Antibody mutations at a charged surface of a Conexibacter arvalis cupin

A surface rich in carboxylates is costly to cover, because each charge taken out of water needs a new partner. This site on the (S)-ureidoglycine aminohydrolase cupin domain-containing protein of Conexibacter arvalis posed that problem, with glutamates and aspartates spread over strands and loops among arginines and aromatic rings.

Target sequence: MAMHRMETAGAALTPAGRKATTIAGDPVEAWTALYEDERVEVGVWECTPGSFTSHWDGRTESIHVISGEGTLIEEDGTRHELTPGALVVMPAGARGTWEIRETIVKSYTIVQSG

Starting antibody Fv: VH: EVQLVESGGGLIQPGGSLRLSCAASGFAFSNFKMSWVRQAPGKGLEWVSVIYISGSTRYADSVKGRFTISRDNSKNTLYLQMSSLRAEDTAVYYCAREREYAMEYWGQGTMVTVSS VL: DIQMTQSPFTLSASVGDRVTITCRASQSVGIDLNWYQQKPGKAPKLLIYAASSLQSGVPSRFSGSESGTDFTLTISSLQPEDFATYYCQQSYRRPWTFGQGTKVEIK

Modelled complex:
């Protein structure tokens, strides 16, 4: 199997439109997957300011924030700041609300549970 | 606009082979995993196969070993090579673009009839 | 494999009726449950993903909900263009599997 590599800074991302789970604002996402098979997806994602929800049913996601500013909030209200250099893991079954104040760019790894 | 157009269907005898094509346009084809789904006449939908961005593949048990999904990113085209065809493979075959754990866009389908 | 059991198989209704279709998963699928509409001679069209999220361009009379392994598609006021067959589909685990379908017919 060949190795895969990309530069995350300035990566060309595919527009994906507005977040369907939007609570506030007009968050618009874009992404590019570097690698994806049945178990794992790795890539870069961006999203403009706004608030929306996410769920991690059957999958764990690890993110590394490259640029931007926001907060990821758990159902119990626990807040996790999303600033450059932040490393955050959402284990399978997690639910969260994003509050993006400056466009976030992150690298991500998603691992399917089964 | 996203468009998916299947072709290559037809009448074939049991044991025969056929290759379906799905021409994609209006999106960055190489950035999306793609699926085939089939529907026997008067019946429900059955997922057949997926090809991931890496080229990794999965198959329904009913077609494993007989069907091969593939893609040519330079031509924005998805393929389904079908061999050892059986009467129960008779169906309309749809290609679909997957996003966020759903089949977001579907082609119009191409009919495969396996009959003596 | 995860089995999706859809009911009813056929439903007769009049324009303006509230229509409810149910789907049960044989095990937990979280909210990885989609609804598709298929009109005769046409390809399926995604209506709802992630149990309750409306696909772009789908009218607001369509809604989805869930409770455990039970999922519901509701059409609040049936329109002439809504007479079609509806399928649920889980996307939690491969193979992705569909319910048997519910045909909504004019009364």

Numbering is sequential along each chain; antibody residues are marked VH or VL, and unmarked residues belong to the target. Each round mutated the template, the best design so far. All structures and binding changes were computed, and none was confirmed by measurement.

Round 1 combined VH Y52R, VH S54E, VH Y101F and VL G30H. VH Y52 lay against E36, D37 and E38, VH S54 touched Y35 and hydrogen-bonded to the E36 backbone, VH Y101 hydrogen-bonded to R59 and Q112, and VL G30 grazed D57. Predicted affinity decreased sharply from that of the starting template. No reliable pose emerged, but the lost hydroxyls or a new carboxylate beside the acidic stretch may have contributed.

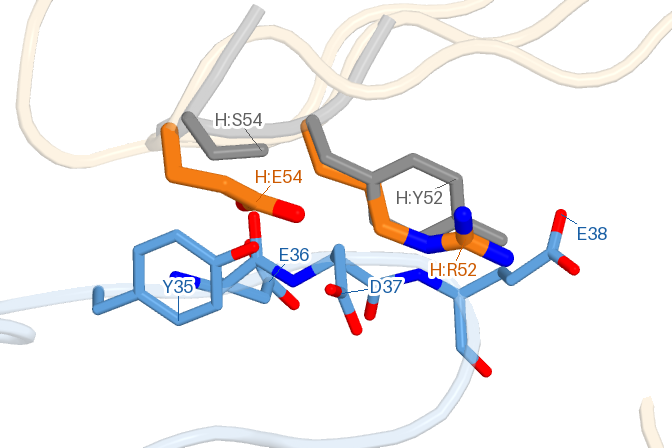
VH S54E and VH Y52R laid onto the template pose, with old side chains gray, new ones orange, and target Y35, E36, D37 and E38 blue. These views use one predicted model apiece and draw its polar contacts as dashes; a bond that most other predictions lack is treated as absent in the text.

Round 2 introduced VH N31F, VH S54R, VH R99W and VL D32E. The original residues respectively formed hydrogen bonds to T14 and the E36 backbone and salt bridges to E29 and R59. In the prediction, the set appeared highly detrimental to binding. The complex could not be placed with confidence, and the loss could not be assigned to one mutation.

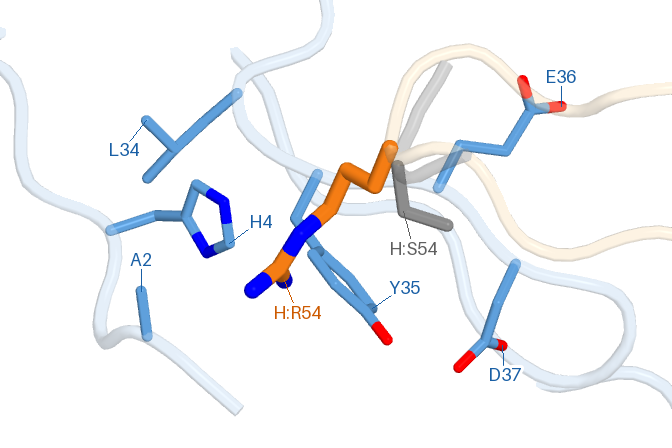
VH S54R laid onto the template pose near L34, Y35, E36 and D37.

Round 3 tested VH Y101W, replacing the tyrosine that rested on R59 and hydrogen-bonded to it and Q112. This yielded a binder expected to grip far less firmly than the template. Its pose was uncertain, but the larger indole lacks a hydroxyl and probably could not reproduce those bonds.

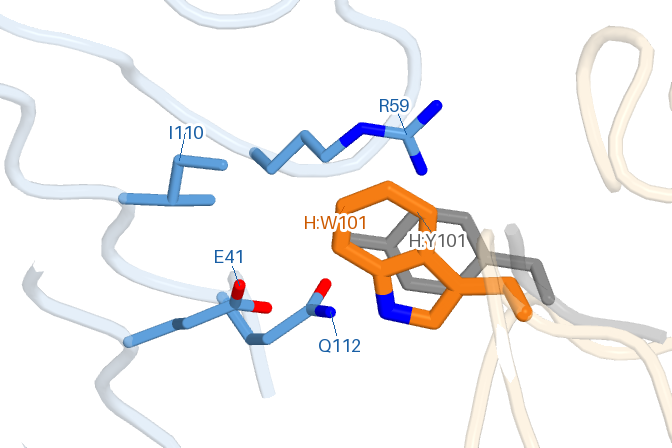
VH Y101W with E41, R59, I110 and Q112.

Round 4 made VL S91G, at a serine without steady target contact. The computed outcome was positive for binding, and the variant became the template. The glycine only brushed R59; removing the side chain may have let the loop settle closer.

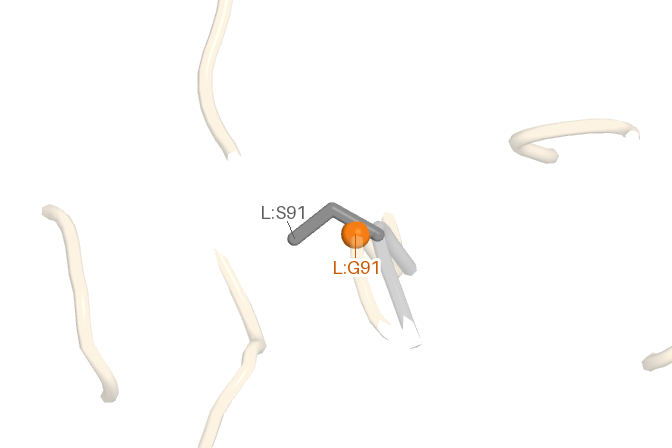
Close-up of VL S91G.

Round 5 tested VL D32E alone, lengthening the salt-bridge partner of R59. With glutamate in place, predicted affinity fell steeply. No dependable pose was obtained. Since the charge was unchanged, the pairing probably relied on the shorter reach of aspartate.

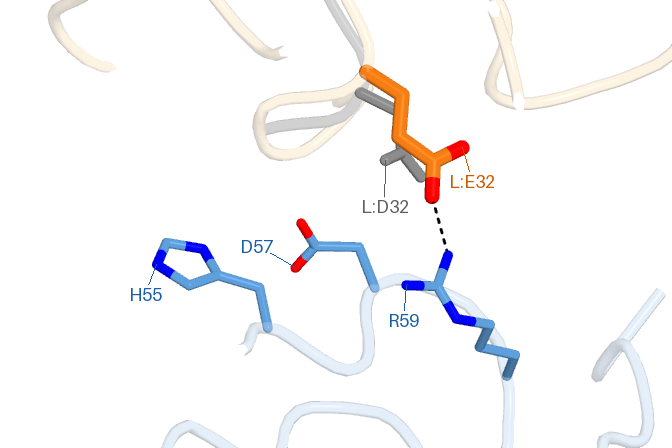
VL D32E with H55, D57 and R59.

Round 6 paired VL G30K with VL Y92Q. The glycine had grazed D57, and the tyrosine had covered D57 and G58. Modelled affinity decreased greatly relative to the template. The geometry was unresolved, although a flexible polar glutamine may have been a poor substitute for the ring's packing surface.

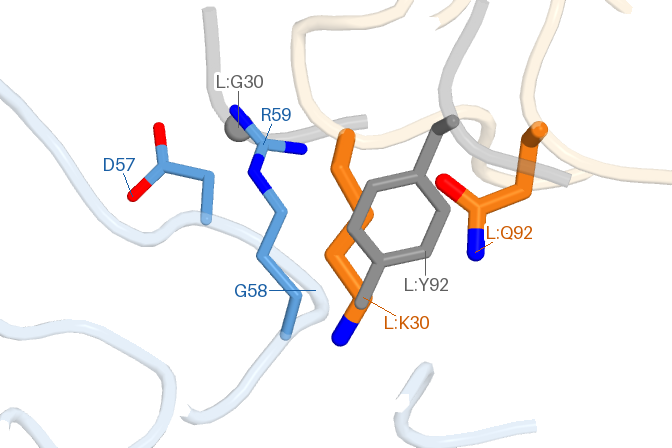
VL Y92Q and VL G30K with D57, G58 and R59.

Round 7 combined VL I31L and VL S53A. The isoleucine touched H55 and hydrogen-bonded through its backbone to D57, while the serine skimmed A20 and T21. The pair appeared strongly beneficial to predicted binding and was carried forward. VL L31 kept both contacts and also reached R95, VL A53 still only skimmed its neighbors, and VH R99 lost a hydrogen bond to the A16 backbone. Leucine branches farther from the backbone and may have fitted better, though neither mutation was tested alone.

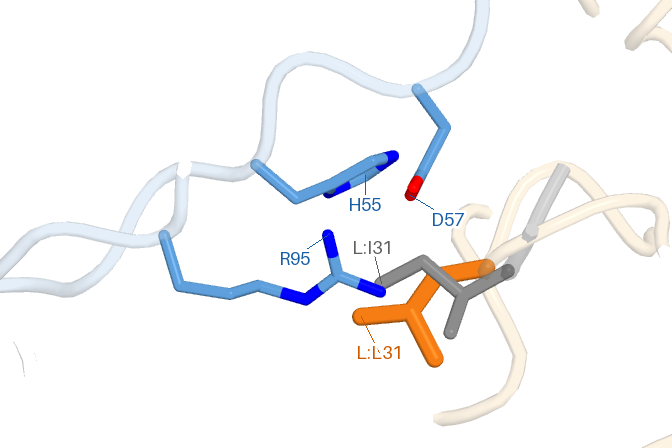
VL I31L with H55, D57 and R95.

Round 8 introduced VH A28P, VH I53L, VH R58K and VL Y92L. The alanine had no steady contact, the isoleucine touched E36, the arginine E38, and the tyrosine D57 and G58. The resulting binder was predicted to grip more firmly and became the template. VH P28 now met T14, VH L53 added a backbone-to-backbone hydrogen bond with E36, VH K58 stayed on E38, and VL L92 retained D57. VH S54 also gained contact with D37, and VH R99 with W31, suggesting several small improvements in fit.

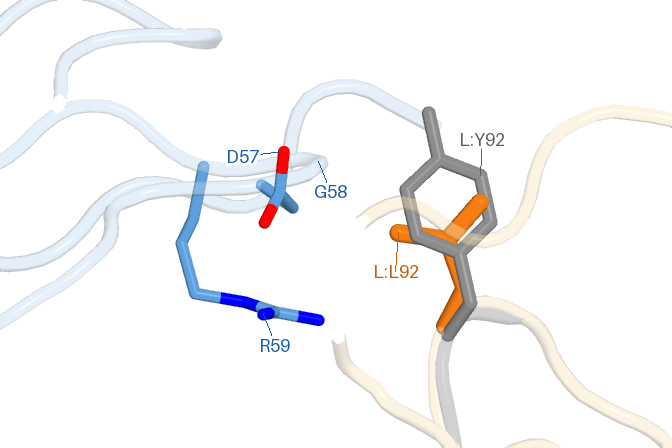
VL Y92L with D57, G58 and R59.

Round 9 made VH N31I, VH S56Y, VH R99W and VH Y101D. The asparagine had hydrogen-bonded to T14, the serine to E38, and the tyrosine to R59 and Q112; the arginine had paired with E29 and leaned on W31. Against the template, the computed outcome was strongly negative for binding. No trustworthy pose resulted. A potential acidic partner for R59 apparently could not compensate for replacing so many polar groups.

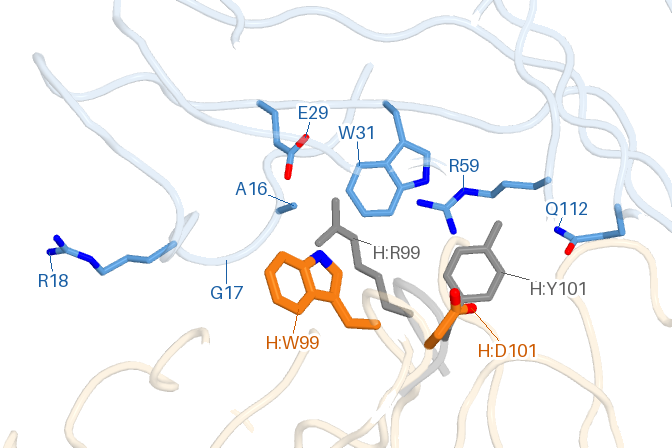
VH R99W and VH Y101D with E29, W31, R59 and Q112.

Round 10 tested VH S30D, at a serine with no lasting target contact. With the aspartate introduced, predicted affinity held about level, and the template was kept. The new side chain also found no partner and probably remained solvated.

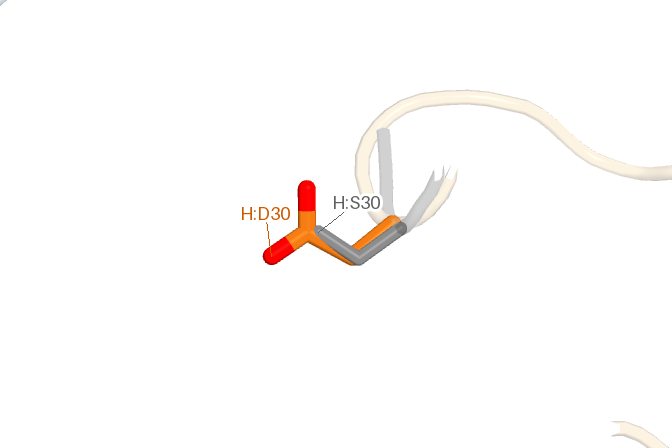
Close-up of VH S30D.

Round 11 paired VH E104Q with VL S52D, at positions that did not steadily engage the target. Predicted affinity was roughly maintained, leaving the template unchanged. Neither replacement formed a stable contact, which likely explains the tolerance of altered charge.

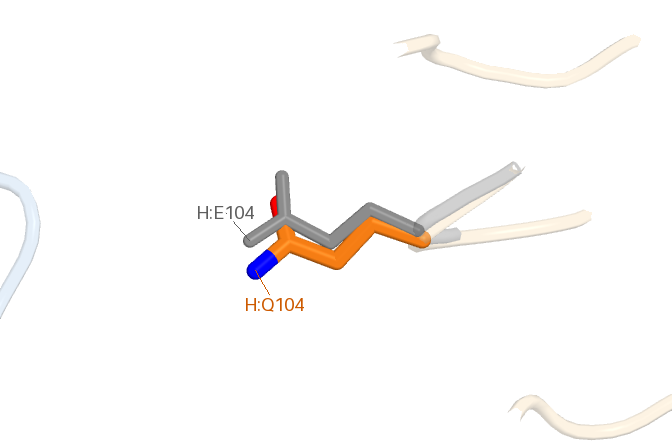
Close-up of VH E104Q.

Round 12 combined VH S56G, VL G30S, VL Y49L and VL L92F. VH S56 hydrogen-bonded to E38, VL G30 grazed D57 and R95, framework residue VL Y49 rested on A20, and VL L92 on D57. The set appeared very detrimental to modelled binding. VL S30 gained hydrogen bonds to D57 and R95, and VL F92 covered D57 and G58. However, the E38 bond disappeared, VL L49 scarcely reached A20, and VH K33 lost its packing against E36. These losses may have outweighed the new bonds, which carry their own desolvation cost.

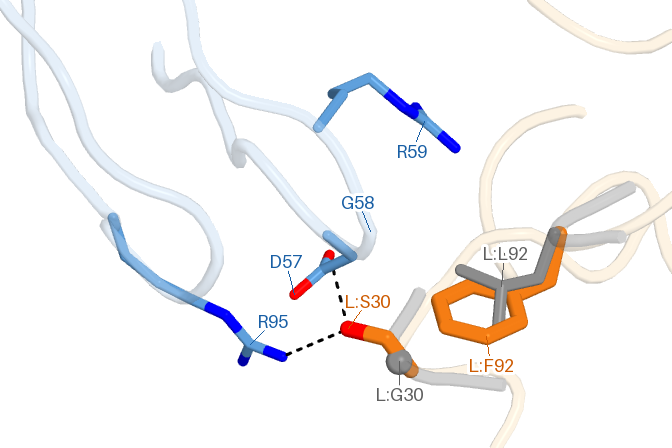
VL L92F and VL G30S with D57, G58, R59 and R95.

Round 13 made VH T57A, at a threonine lacking steady target contact. It yielded a binder expected to grip about as firmly as the template, and was not retained. Alanine likewise had no steady partner, suggesting that this side chain contributed little.

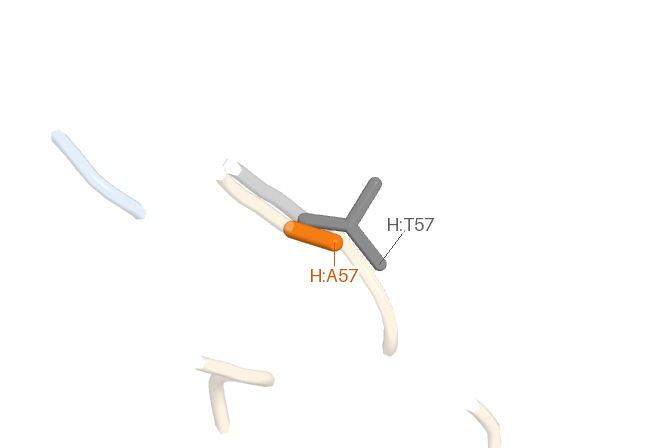
Close-up of VH T57A.

Round 14 introduced VH L53F, VL G30A, VL L31Y and VL Y49N. VH L53 touched E36 and paired with its backbone, VL G30 grazed D57 and R95, VL L31 engaged H55, D57 and R95, and VL Y49 met A20. The computed outcome was strongly negative for binding. VH F53 spread over L34, Y35 and E36 but lost the backbone bond, VL A30 and VL Y31 pressed against D57, and VL N49 lost A20. VL D32 also came near the like-charged D57. The added bulk may have displaced polar groups, although no cause was isolated.

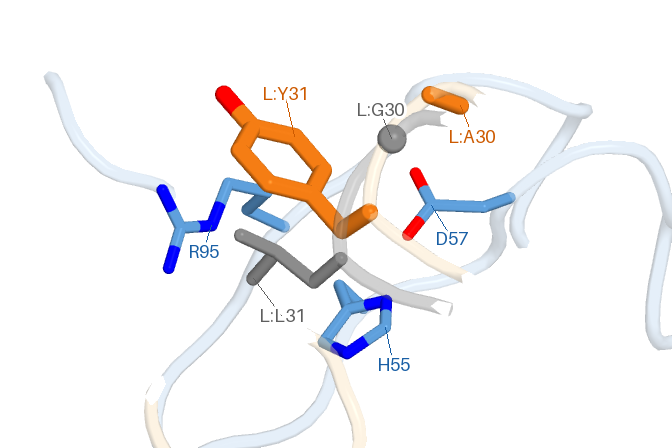
VL L31Y and VL G30A with H55, D57 and R95.

Round 15 combined VH K33N, VL L31E, VL D32S and VL L54M. VH K33 and VL D32 formed salt bridges to E36 and R59, respectively, VL L31 lay against H55 and R95, and VL L54 brushed A20. With these mutations installed, predicted affinity fell far below the template's. VH N33 hydrogen-bonded to E36 and VL E31 to H55, while VL S32 and VL M54 made only glancing contacts. Both salt bridges, the R95 packing and the VH L53 backbone bond were lost, probably more than the new bonds could repay.

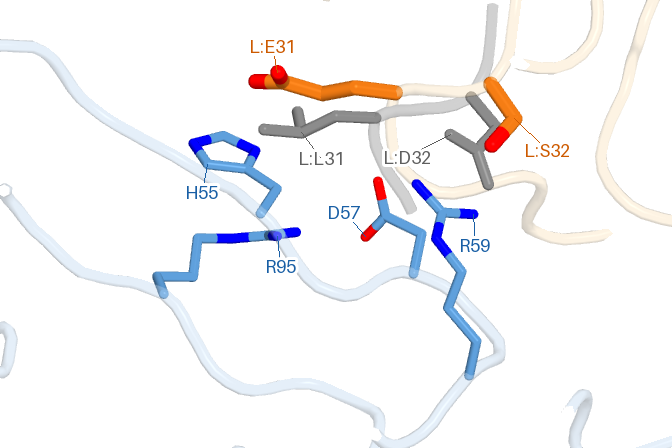
VL L31E and VL D32S with H55, D57, R59 and R95.

Round 16 made VH S30D, VH E100D, VH E104Q and VL R94Y. VH E100 sat near the like-charged E29, and the others had no steady contact. Predicted affinity increased over the template, and the set was adopted. VH D100 remained near E29, and the other three still lacked partners. Elsewhere, VH N31 gained packing with W31 and hydrogen bonds to T32 and the A33 backbone, while VH R99 exchanged its E29 salt bridge for one with E41. Rounds 10 and 11 point tentatively to VH E100D or VL R94Y as the source, but their own contacts did not explain the gain.

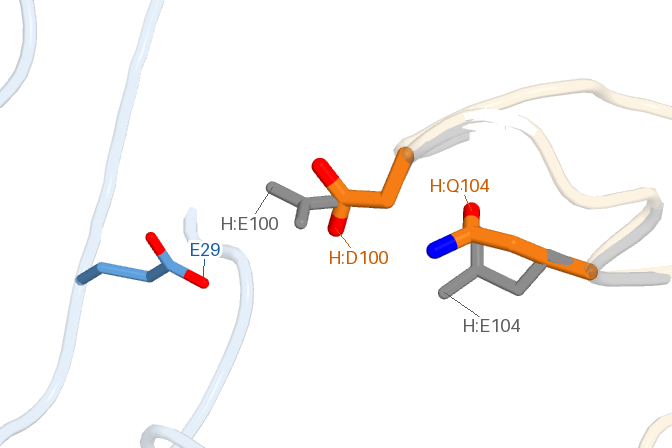
VH E100D and VH E104Q with E29.

This design was the best overall and was predicted to bind far better than the start. It carried VH A28P, VH S30D, VH I53L, VH R58K, VH E100D and VH E104Q, with VL I31L, VL S53A, VL S91G, VL Y92L and VL R94Y, and its interface was modelled with confidence.

Final sequence: VH: EVQLVESGGGLIQPGGSLRLSCAASGFPFDNFKMSWVRQAPGKGLEWVSVIYLSGSTKYADSVKGRFTISRDNSKNTLYLQMSSLRAEDTAVYYCARERDYAMQYWGQGTMVTVSS VL: DIQMTQSPFTLSASVGDRVTITCRASQSVGLDLNWYQQKPGKAPKLLIYAASALQSGVPSRFSGSESGTDFTLTISSLQPEDFATYYCQQGLRYPWTFGQGTKVEIK

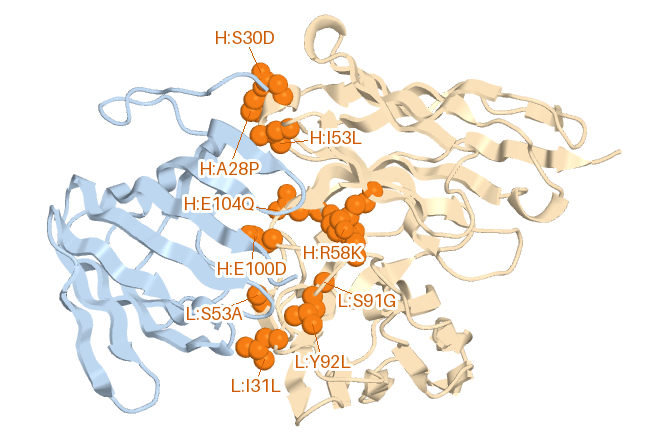
The final complex, with the target pale blue, the binder pale orange, and side chains that differ from the start as orange spheres.

The predictions favored a binder that surrounded R59 with a tyrosine at VH 101, a short carboxylate at VL 32, and backbone hydrogen bonds from glycine at VL 91 and leucine at VL 92. Leucine at VL 31 suited H55 and R95, and tyrosine at VL 49 covered A20. Along E36 to E38, the favored arrangement used a lysine salt bridge from VH 33, tyrosine packing at VH 52, backbone pairing through VH L53 and VH S54, and a serine hydroxyl at VH 56. VH P28, VH N31, VH F32 and VH R99 held the surface around T14 and W31. The predictions argued most directly against tryptophan at VH 101 and glutamate at VL 32. Combined mutations also counted against trading established polar contacts for bulk, whereas changes confined to noncontacting positions mostly made little difference.